Q: What surface of the target, a bacterial hemerythrin-like domain-containing protein, does this antibody Fv cover?

A: A largely helical face, where acidic and basic side chains surround a few hydrophobic ones.

Q: The target sequence is: MPLITWGPQILVGIEIVDRQHKRLVDLINELHEAMQENRSAEVLGHTFRELVDYTHTHFRTEENLLQKHGYENYAQHRKEHYIFTDQIEIYRDRFEAGALSVTQLLMEYLRGWLVTHITSSDRAYVPTLRAAGIN

The starting heavy and light chains are: VH: QVQLQQSGPELVKPGASVKISCKASGYTFTDNYMSWVKQRPGEGPEWIGRILPSDGITSSTGKFKDKATLTADKSSNTAYIHLSSLTSEDSAVYFCARSSLSRGMGYWGQGTTLTVSS VL: DIQMTQSPASLSASVGEAVTITCRLSENGPVYIAWYQQKQGKSPQLLVYREDILAEGVPSRFSGSGSGTQFSLKINSLQPEDFGTYYCQHSMHKPSTFGGGTKLEIK

Backbone model:
């Protein structure tokens, strides 16, 4: 049972963005499954690092698109990214120090943040990108 | 206004230890990384590591793992670097800096000069 | 570990000129690049983060750019207060490292 079910309720309608969101959802679900199966700290750490790395890649893609096409709320959108980025950096450090367990609370935080960001903040920029011919 | 005030210069003998302080004000100390940086004369900065004061978790380079210990005192908003088994190669200016992964090191202490001399 | 090669090591230029300082990474990969200015006897000061975003209060004559393994800091219309040493820094991956520095002297 995946933590996040991929479906129309998460799509924003921009091809590259939806593809990258799918990758993030898959990584979160992979981490959750590894937690539920009590996989080793090494497996959990590797999966978490992949999630963190891809988050940075995805945020760069969005920020580049929004800046290039003059999204009105670019600064606020970027601030949401910075806040989340600094938080996941904390989790990564805790994990590398052996002080982090992947818990249901952590997984709910990741799910809640991602789904809310996609369905609220990311959807808000879609009209700007479509007007610039990005589909 | 963010301010980082470091303790004064230190002159110590080889083999000794030293503890350098960095007192923070103007922001939420517990929620922000504090990084430490070493800079020897004529050289570029060298990142030592960082600490998150809220839980005391540190991350440092392997080079400094046995040389430097980072701590923080939440009640006084002060971060510390403890340097042990000092040699002349530890002579440098040591900086604290508030840092984040995505936004770099935006606020720096004034630096503390450490001289290790026989 | 990702190494940074900064060039040139020193540079002399006149007020009003434009200069460019370059950093190259030893590996391609996702990174965050920051640029700092350091006056002799002082702490470094952040100029640019995330490759091209100016830190608060930094004059618009400074700009960052780059992608992949090559990143640059440009100073348009050099001012007397711009002399000093400049460093690039990468983050994202540990250990974070700084470039070797570029000493900028005003003719």
């Amino acid at each position: 049972m995946p933590l996040i079910t991929w479906g129309p309720q998460i799509l924003v309608g921009i091809e590259i963005v939806d593809r990258q969101h799918k990758r993030l959802v898959d990584l979160i679900n992979e981490l959750h499954e590894a937690m539920q199966e009590n996989r080793s700290a090494e497996v959990l750490g590797h999966t978490f690092r992949e999630l963190v790395d891809y988050t940075h890649t995805h945020f760069r893609t969005e920020e580049n698109l929004l800046q290039k096409h003059g999204y009105e709320n670019y600064a606020q959108h970027r601030k949401e990214h910075y806040i989340f980025t600094d938080q996941i950096e904390i989790y990564r450090d805790r994990f590398e120090a052996g002080a982090l367990s992947v818990t249901q609370l952590l997984m709910e935080y990741l799910r809640g943040w991602l789904v809310t960001h996609i369905t609220s903040s990311d959807r808000a920029y879609v009209p700007t990108l479509r007007a610039a011919g990005i589909n | 206004q963010v301010q980082l005030q470091q303790s004064g210069p230190e002159l110590v003998k080889p083999g000794a230890s030293v503890k350098i302080s960095c007192k923070a004000s103007g922001y939420t100390f517990t929620d922000n990384y504090m990084s430490w940086v070493k800079q020897r004369p004529g050289e570029g900065p060298e990142w030592i590591g960082r600490i998150l004061p809220s839980d005391g978790i540190t991350s440092s380079t392997g080079k400094f793992k046995d040389k430097a210990t980072l701590t923080a005192d939440k009640s006084s908003n002060t971060a510390y670097i403890h340097l042990s088994s000092l040699t002349s190669e530890d002579s440098a200016v040591y900086f604290c800096a508030r840092s984040s992964l995505s936004r770099g090191m935006g606020y720096w202490g004034q630096g503390t000069t450490l001289t290790v001399s026989s | 570990d990702i190494q940074m090669t900064q060039s040139p090591a020193s540079l002399s230029a006149s007020v009003g000129e434009a200069v460019t300082i370059t950093c190259r990474l030893s590996e391609n990969g996702p990174v965050y690049i920051a640029w700092y200015q350091q006056k002799q006897g002082k702490s470094p000061q952040l100029l640019v983060y995330r490759e091209d975003i100016l830190a608060e209060g930094v004059p618009s004559r400074f700009s960052g750019s780059g992608s992949g393994t090559q990143f640059s800091l440009k100073i348009n219309s050099l001012q007397p207060e711009d002399f000093g040493t400049y460093y690039c820094q990468h983050s994202m991956h540990k250990p974070s490292t700084f470039g070797g520095g570029t000493k900028l002297e005003i003719k």

How are mutations judged?

A: Each step is compared with the parent sequence, the best design so far. Structures and outcomes alike come from computation, not experiment. Residues are numbered sequentially along each chain, and antibody positions are marked heavy or light.

Q: What does heavy Leu52→Trp do in CDR-H2?

A: It ranks higher and is carried forward. Both side chains pack on target Ile90, which the larger ring may cover better. Elsewhere, light Pro30 and Met92 gain packing, while light Lys94 loses its salt bridge to target Asp93.

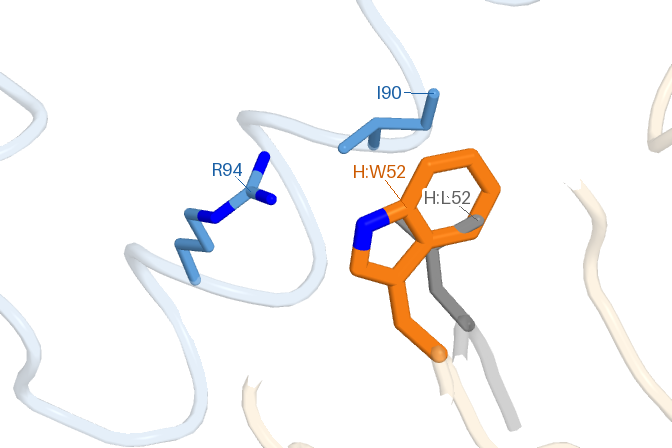
Heavy Leu52→Trp with target Ile90 and Arg94, showing the old side chain in gray, the new in orange and target residues in blue. Dashes in these pictures mark polar contacts in a single prediction; the text follows the consensus of the predictions, so the two can differ.

Q: And heavy Met105→Phe with light Arg50→Tyr/Met92→Arg?

A: The modelled interface improves, and all three enter the parent sequence. Light Arg50, in CDR-L2, pairs with target Glu63 but lies near the like charges of Arg60 and Arg78. Tyrosine removes that conflict, packing on Arg78 and Tyr82 with a backbone hydrogen bond to Arg78.

Light Arg92, in CDR-L3, trades methionine's contacts for salt bridges to target Asp53 and Glu89, though it approaches the target's own Arg92. Heavy 105, in CDR-H3, has no steady contact either way. No single mutation can take the credit.

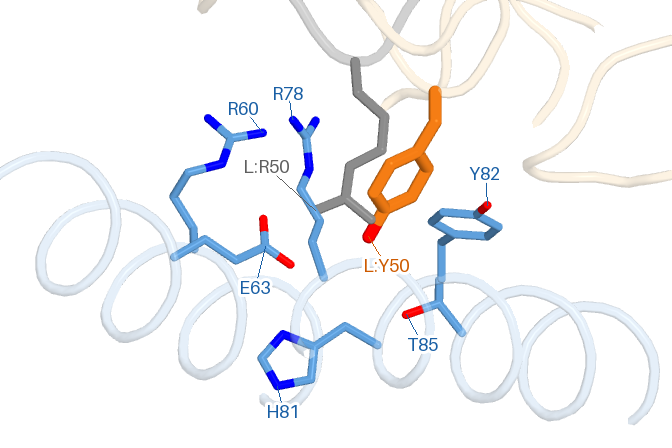
Light Arg50→Tyr with target Arg60, Glu63, Arg78, His81, Tyr82 and Thr85.

Q: What about light Tyr50→Phe?

A: The predicted effect is negative. The ring still packs on target Tyr82, but the packing and backbone hydrogen bond with Arg78 disappear. The hydroxyl may help seat the ring in these polar surroundings.

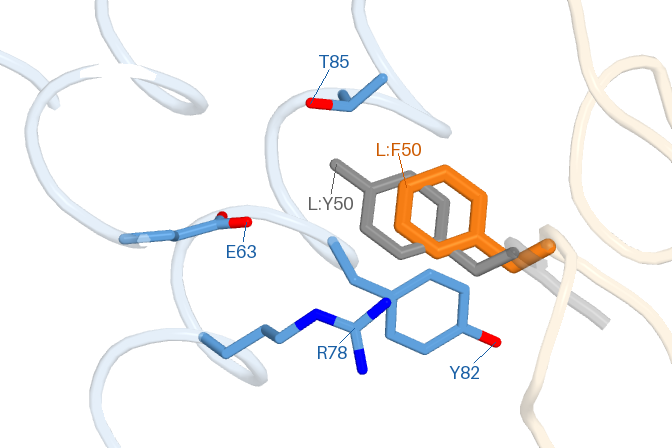
Light Tyr50→Phe with target Glu63, Arg78, Tyr82 and Thr85.

Q: How does heavy Ser102→His fare in CDR-H3?

A: It ranks lower. Serine hydrogen-bonds to target Asp86 through both side chain and backbone. Histidine packs on Tyr82, Thr85 and Asp86 but loses those bonds, suggesting that a small polar residue fits better.

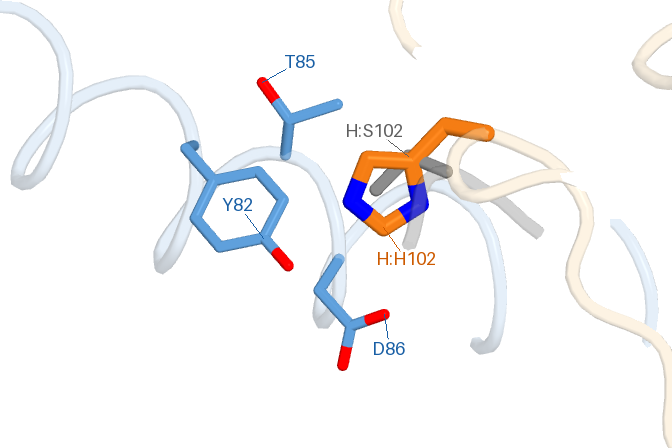
Heavy Ser102→His with target Tyr82, Thr85 and Asp86.

Q: Take heavy Ser59→Ala with light Tyr50→Phe/Asp52→Leu.

A: The modelled interface deteriorates sharply. Heavy Ser59, in CDR-H2, only grazes the target, and alanine makes no lasting contact. In CDR-L2, Phe50 again lets go of target Arg78, and Leu52 cannot replace aspartate's salt bridge to it. That lost charge pair plausibly deepens the drop, but it is not isolated.

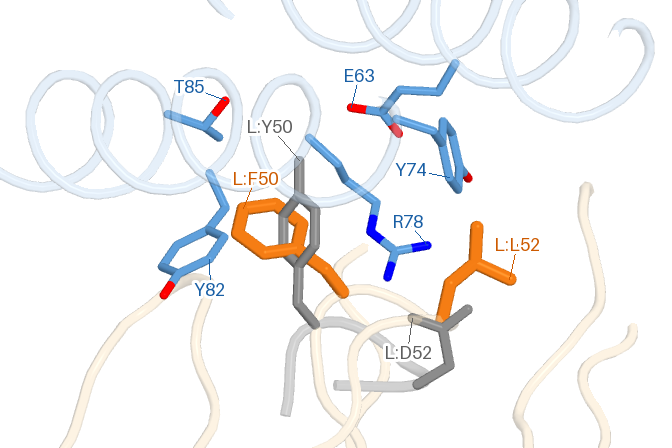
Light Tyr50→Phe/Asp52→Leu with target Glu63, Tyr74, Arg78, Tyr82 and Thr85.

Q: What happens with light Tyr50→Ser?

A: It is computed to be strongly unfavorable. Serine keeps a hydroxyl but appears too short to reach target Arg78 or Tyr82. Light Tyr32 also loses its hold on target Glu89.

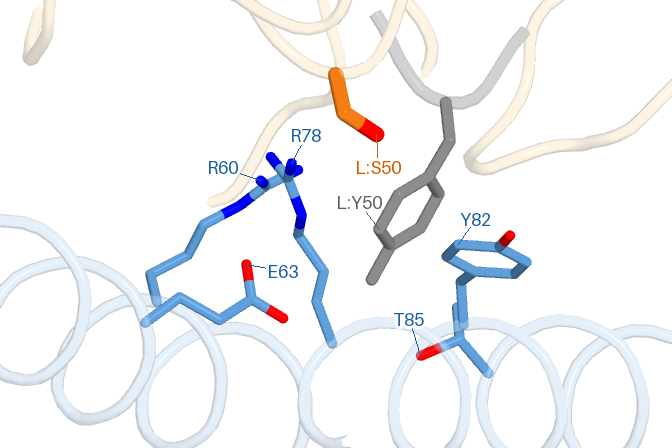
Light Tyr50→Ser with target Arg60, Glu63, Arg78, Tyr82 and Thr85.

Q: And heavy Ile57→Met, in CDR-H2?

A: The ranking is about the same, so isoleucine stays. Either residue packs on target Ala97 and Ala99, a patch that seems to accept both hydrophobic shapes.

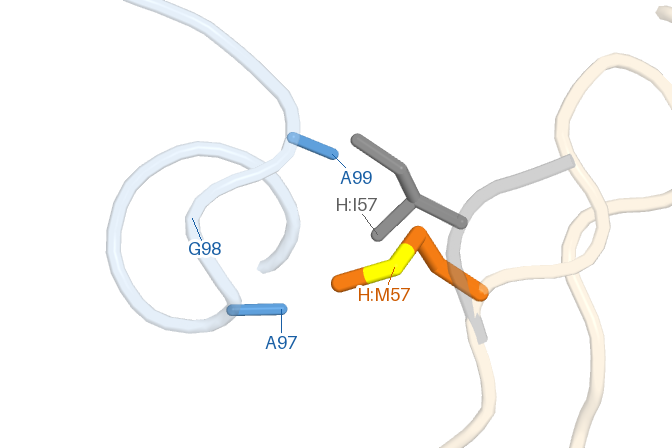
Heavy Ile57→Met with target Ala97, Gly98 and Ala99.

Q: What of the framework mutation light Tyr49→Gly?

A: The predicted effect is roughly neutral, and the parent sequence stands. Glycine gives up packing and a hydrogen bond with target Tyr82, while light Tyr50 gains packing on Thr85. The contacts do not clearly explain why the loss costs so little.

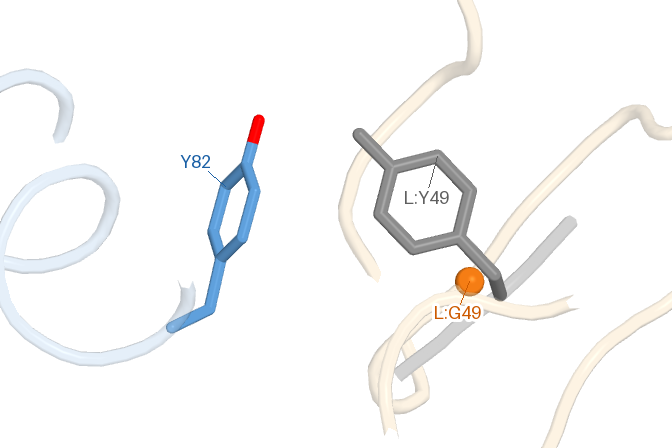
Light Tyr49→Gly with target Tyr82.

Q: How about light Tyr50→Glu?

A: It is predicted to destabilize the complex considerably. Glutamate forms a salt bridge with target Arg78, but sits near the negative Glu63 and loses the packing on Tyr82. The binder also shifts position. Repulsion and the missing ring probably outweigh the new charge pair.

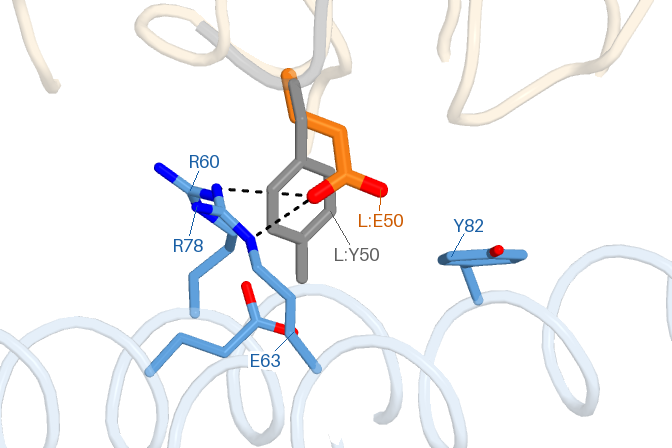
Light Tyr50→Glu with target Arg60, Glu63, Arg78 and Tyr82, the old binder laid onto the new pose.

Q: What does light Arg92→Gln do?

A: The predicted effect is positive, and glutamine joins the parent sequence. It only brushes target Arg49, giving up the salt bridges to Asp53 and Glu89 but also the like-charge encounter with target Arg92. Meanwhile heavy Arg50 gains a salt bridge to Glu89. Relieving repulsion and freeing Glu89 for that partner may explain the gain.

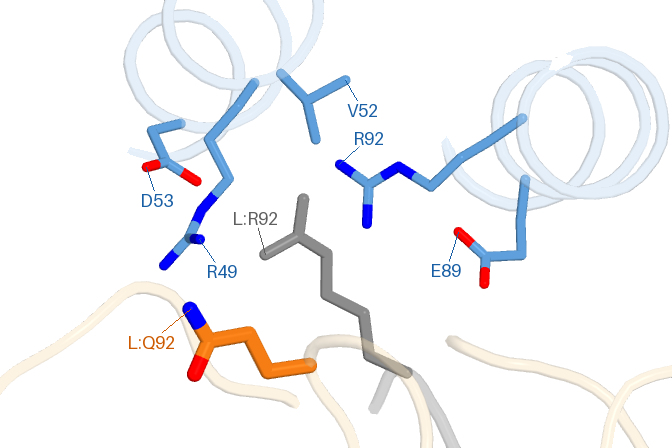
Light Arg92→Gln with target Arg49, Val52, Asp53, Glu89 and Arg92.

Q: Consider heavy Ser102→His with light Val31→Tyr/His93→Tyr.

A: This step ranks far lower. Heavy His102 keeps a hydrogen bond to target Asp86, but not serine's full network with Asp86 and the Tyr82 backbone. In CDR-L1, light Tyr31 loses valine's backbone hydrogen bond to target His56. In CDR-L3, light Tyr93 keeps histidine's packing on target Arg49, Val52 and Arg92 but loses the hydrogen bond to Arg92. Any of these losses could contribute.

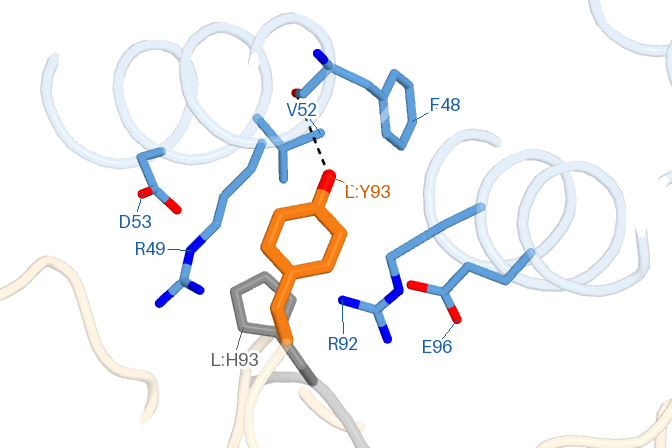
Light His93→Tyr with target Phe48, Arg49, Val52, Asp53, Arg92 and Glu96.

Q: And heavy Leu101→Phe/Arg103→Ser with light Tyr50→Asn?

A: The combination is computed to be highly unfavorable. In CDR-H3, Phe101 extends leucine's packing from target Glu89 to Ile90 and Asp93, but Ser103 forfeits arginine's salt bridge to Asp86 and packing on Tyr82.

In this parent sequence, light Tyr50 hydrogen-bonds to target Arg60 and Glu63 and packs on both, as well as on Arg78 and Tyr82. Asparagine keeps only the backbone bond to Arg78. The blame cannot be divided among the three.

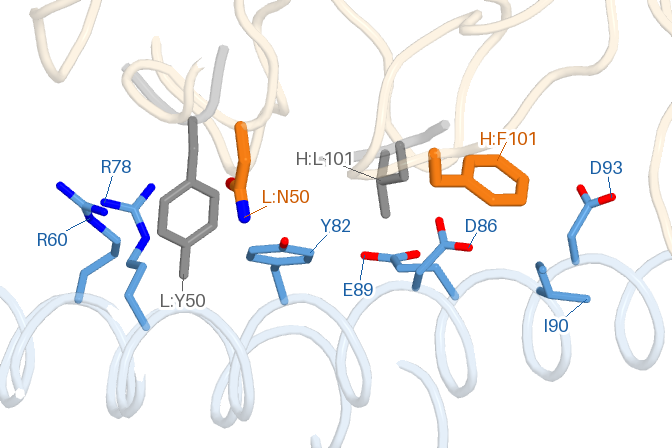
Light Tyr50→Asn and heavy Leu101→Phe with target Arg60, Arg78, Tyr82, Asp86, Glu89, Ile90 and Asp93.

Q: What about heavy Leu101→Lys?

A: The modelled interface deteriorates markedly. Lysine forms salt bridges with target Glu89 and Asp93, but approaches Arg92 and loses leucine's backbone hydrogen bond to Asp86. Heavy Tyr33 also loses its packing on Ile90 and hydrogen bond to Asp93. The added charge seems to disturb an already well-paired region.

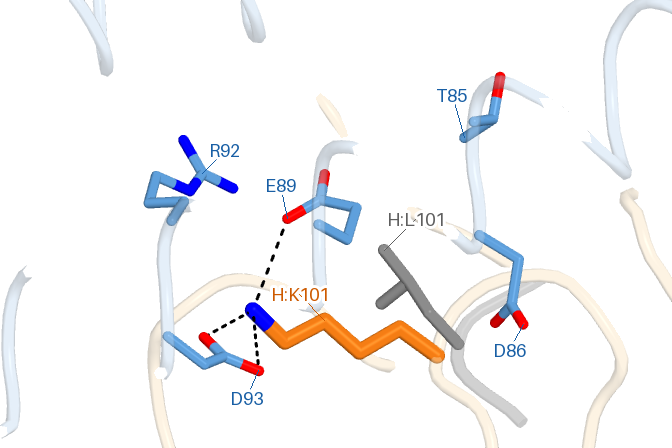
Heavy Leu101→Lys with target Thr85, Asp86, Glu89, Arg92 and Asp93.

Q: And light Tyr50→Leu?

A: It ranks much lower. Leucine retains the packing on target Tyr82 and the backbone bond to Arg78, but no longer engages Arg60 or Glu63. Heavy Leu101 and Ser102 also lose backbone bonds to Asp86. Hydrophobic bulk alone apparently cannot replace tyrosine's reach and polar tip.

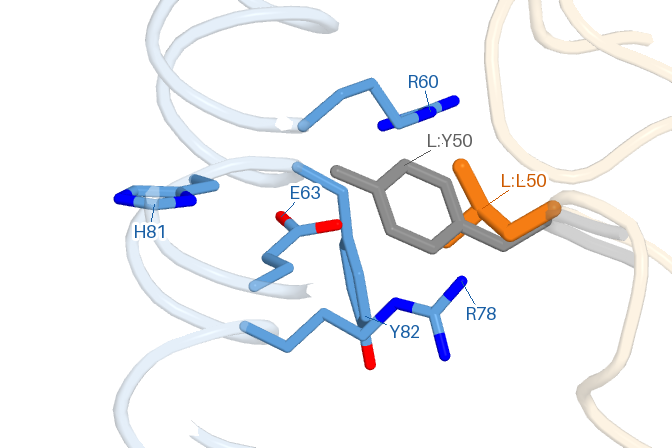
Light Tyr50→Leu with target Arg60, Glu63, Arg78, His81 and Tyr82.

Q: Which design is best overall?

A: The one carrying heavy Leu52→Trp/Met105→Phe and light Arg50→Tyr/Met92→Gln. It ranks far higher than the start, with a confidently predicted interface.

Its sequences are: VH: QVQLQQSGPELVKPGASVKISCKASGYTFTDNYMSWVKQRPGEGPEWIGRIWPSDGITSSTGKFKDKATLTADKSSNTAYIHLSSLTSEDSAVYFCARSSLSRGFGYWGQGTTLTVSS VL: DIQMTQSPASLSASVGEAVTITCRLSENGPVYIAWYQQKQGKSPQLLVYYEDILAEGVPSRFSGSGSGTQFSLKINSLQPEDFGTYYCQHSQHKPSTFGGGTKLEIK

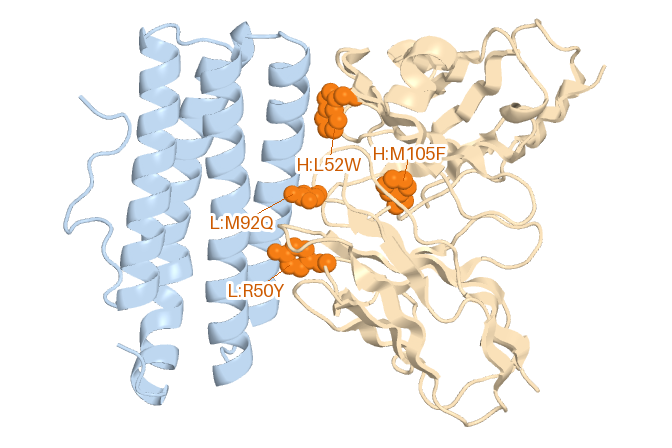
The final complex, with the target in pale blue, the binder in pale orange and side chains that differ from the start as orange spheres.

Q: What does this target want from a binder?

A: The predictions most clearly favor tyrosine at light 50, combining a ring against target Arg78 and Tyr82 with a hydroxyl for Arg60 and Glu63. They also favor tryptophan at heavy 52 over target Ile90, small polar serine at heavy 102 beside Asp86, and uncharged residues at heavy 101 and light 92.

The final model retains salt bridges from heavy Arg50 to target Glu89 and Asp93, heavy Arg103 to Asp86, and light Asp52 to Arg78, though none is tested alone. Heavy 57 tolerates methionine, and light 49 even glycine.

The predictions argue against replacing light Tyr50, putting histidine at heavy 102, or adding a charge that reaches a partner only by approaching a like charge, especially near target Arg92 or Glu63.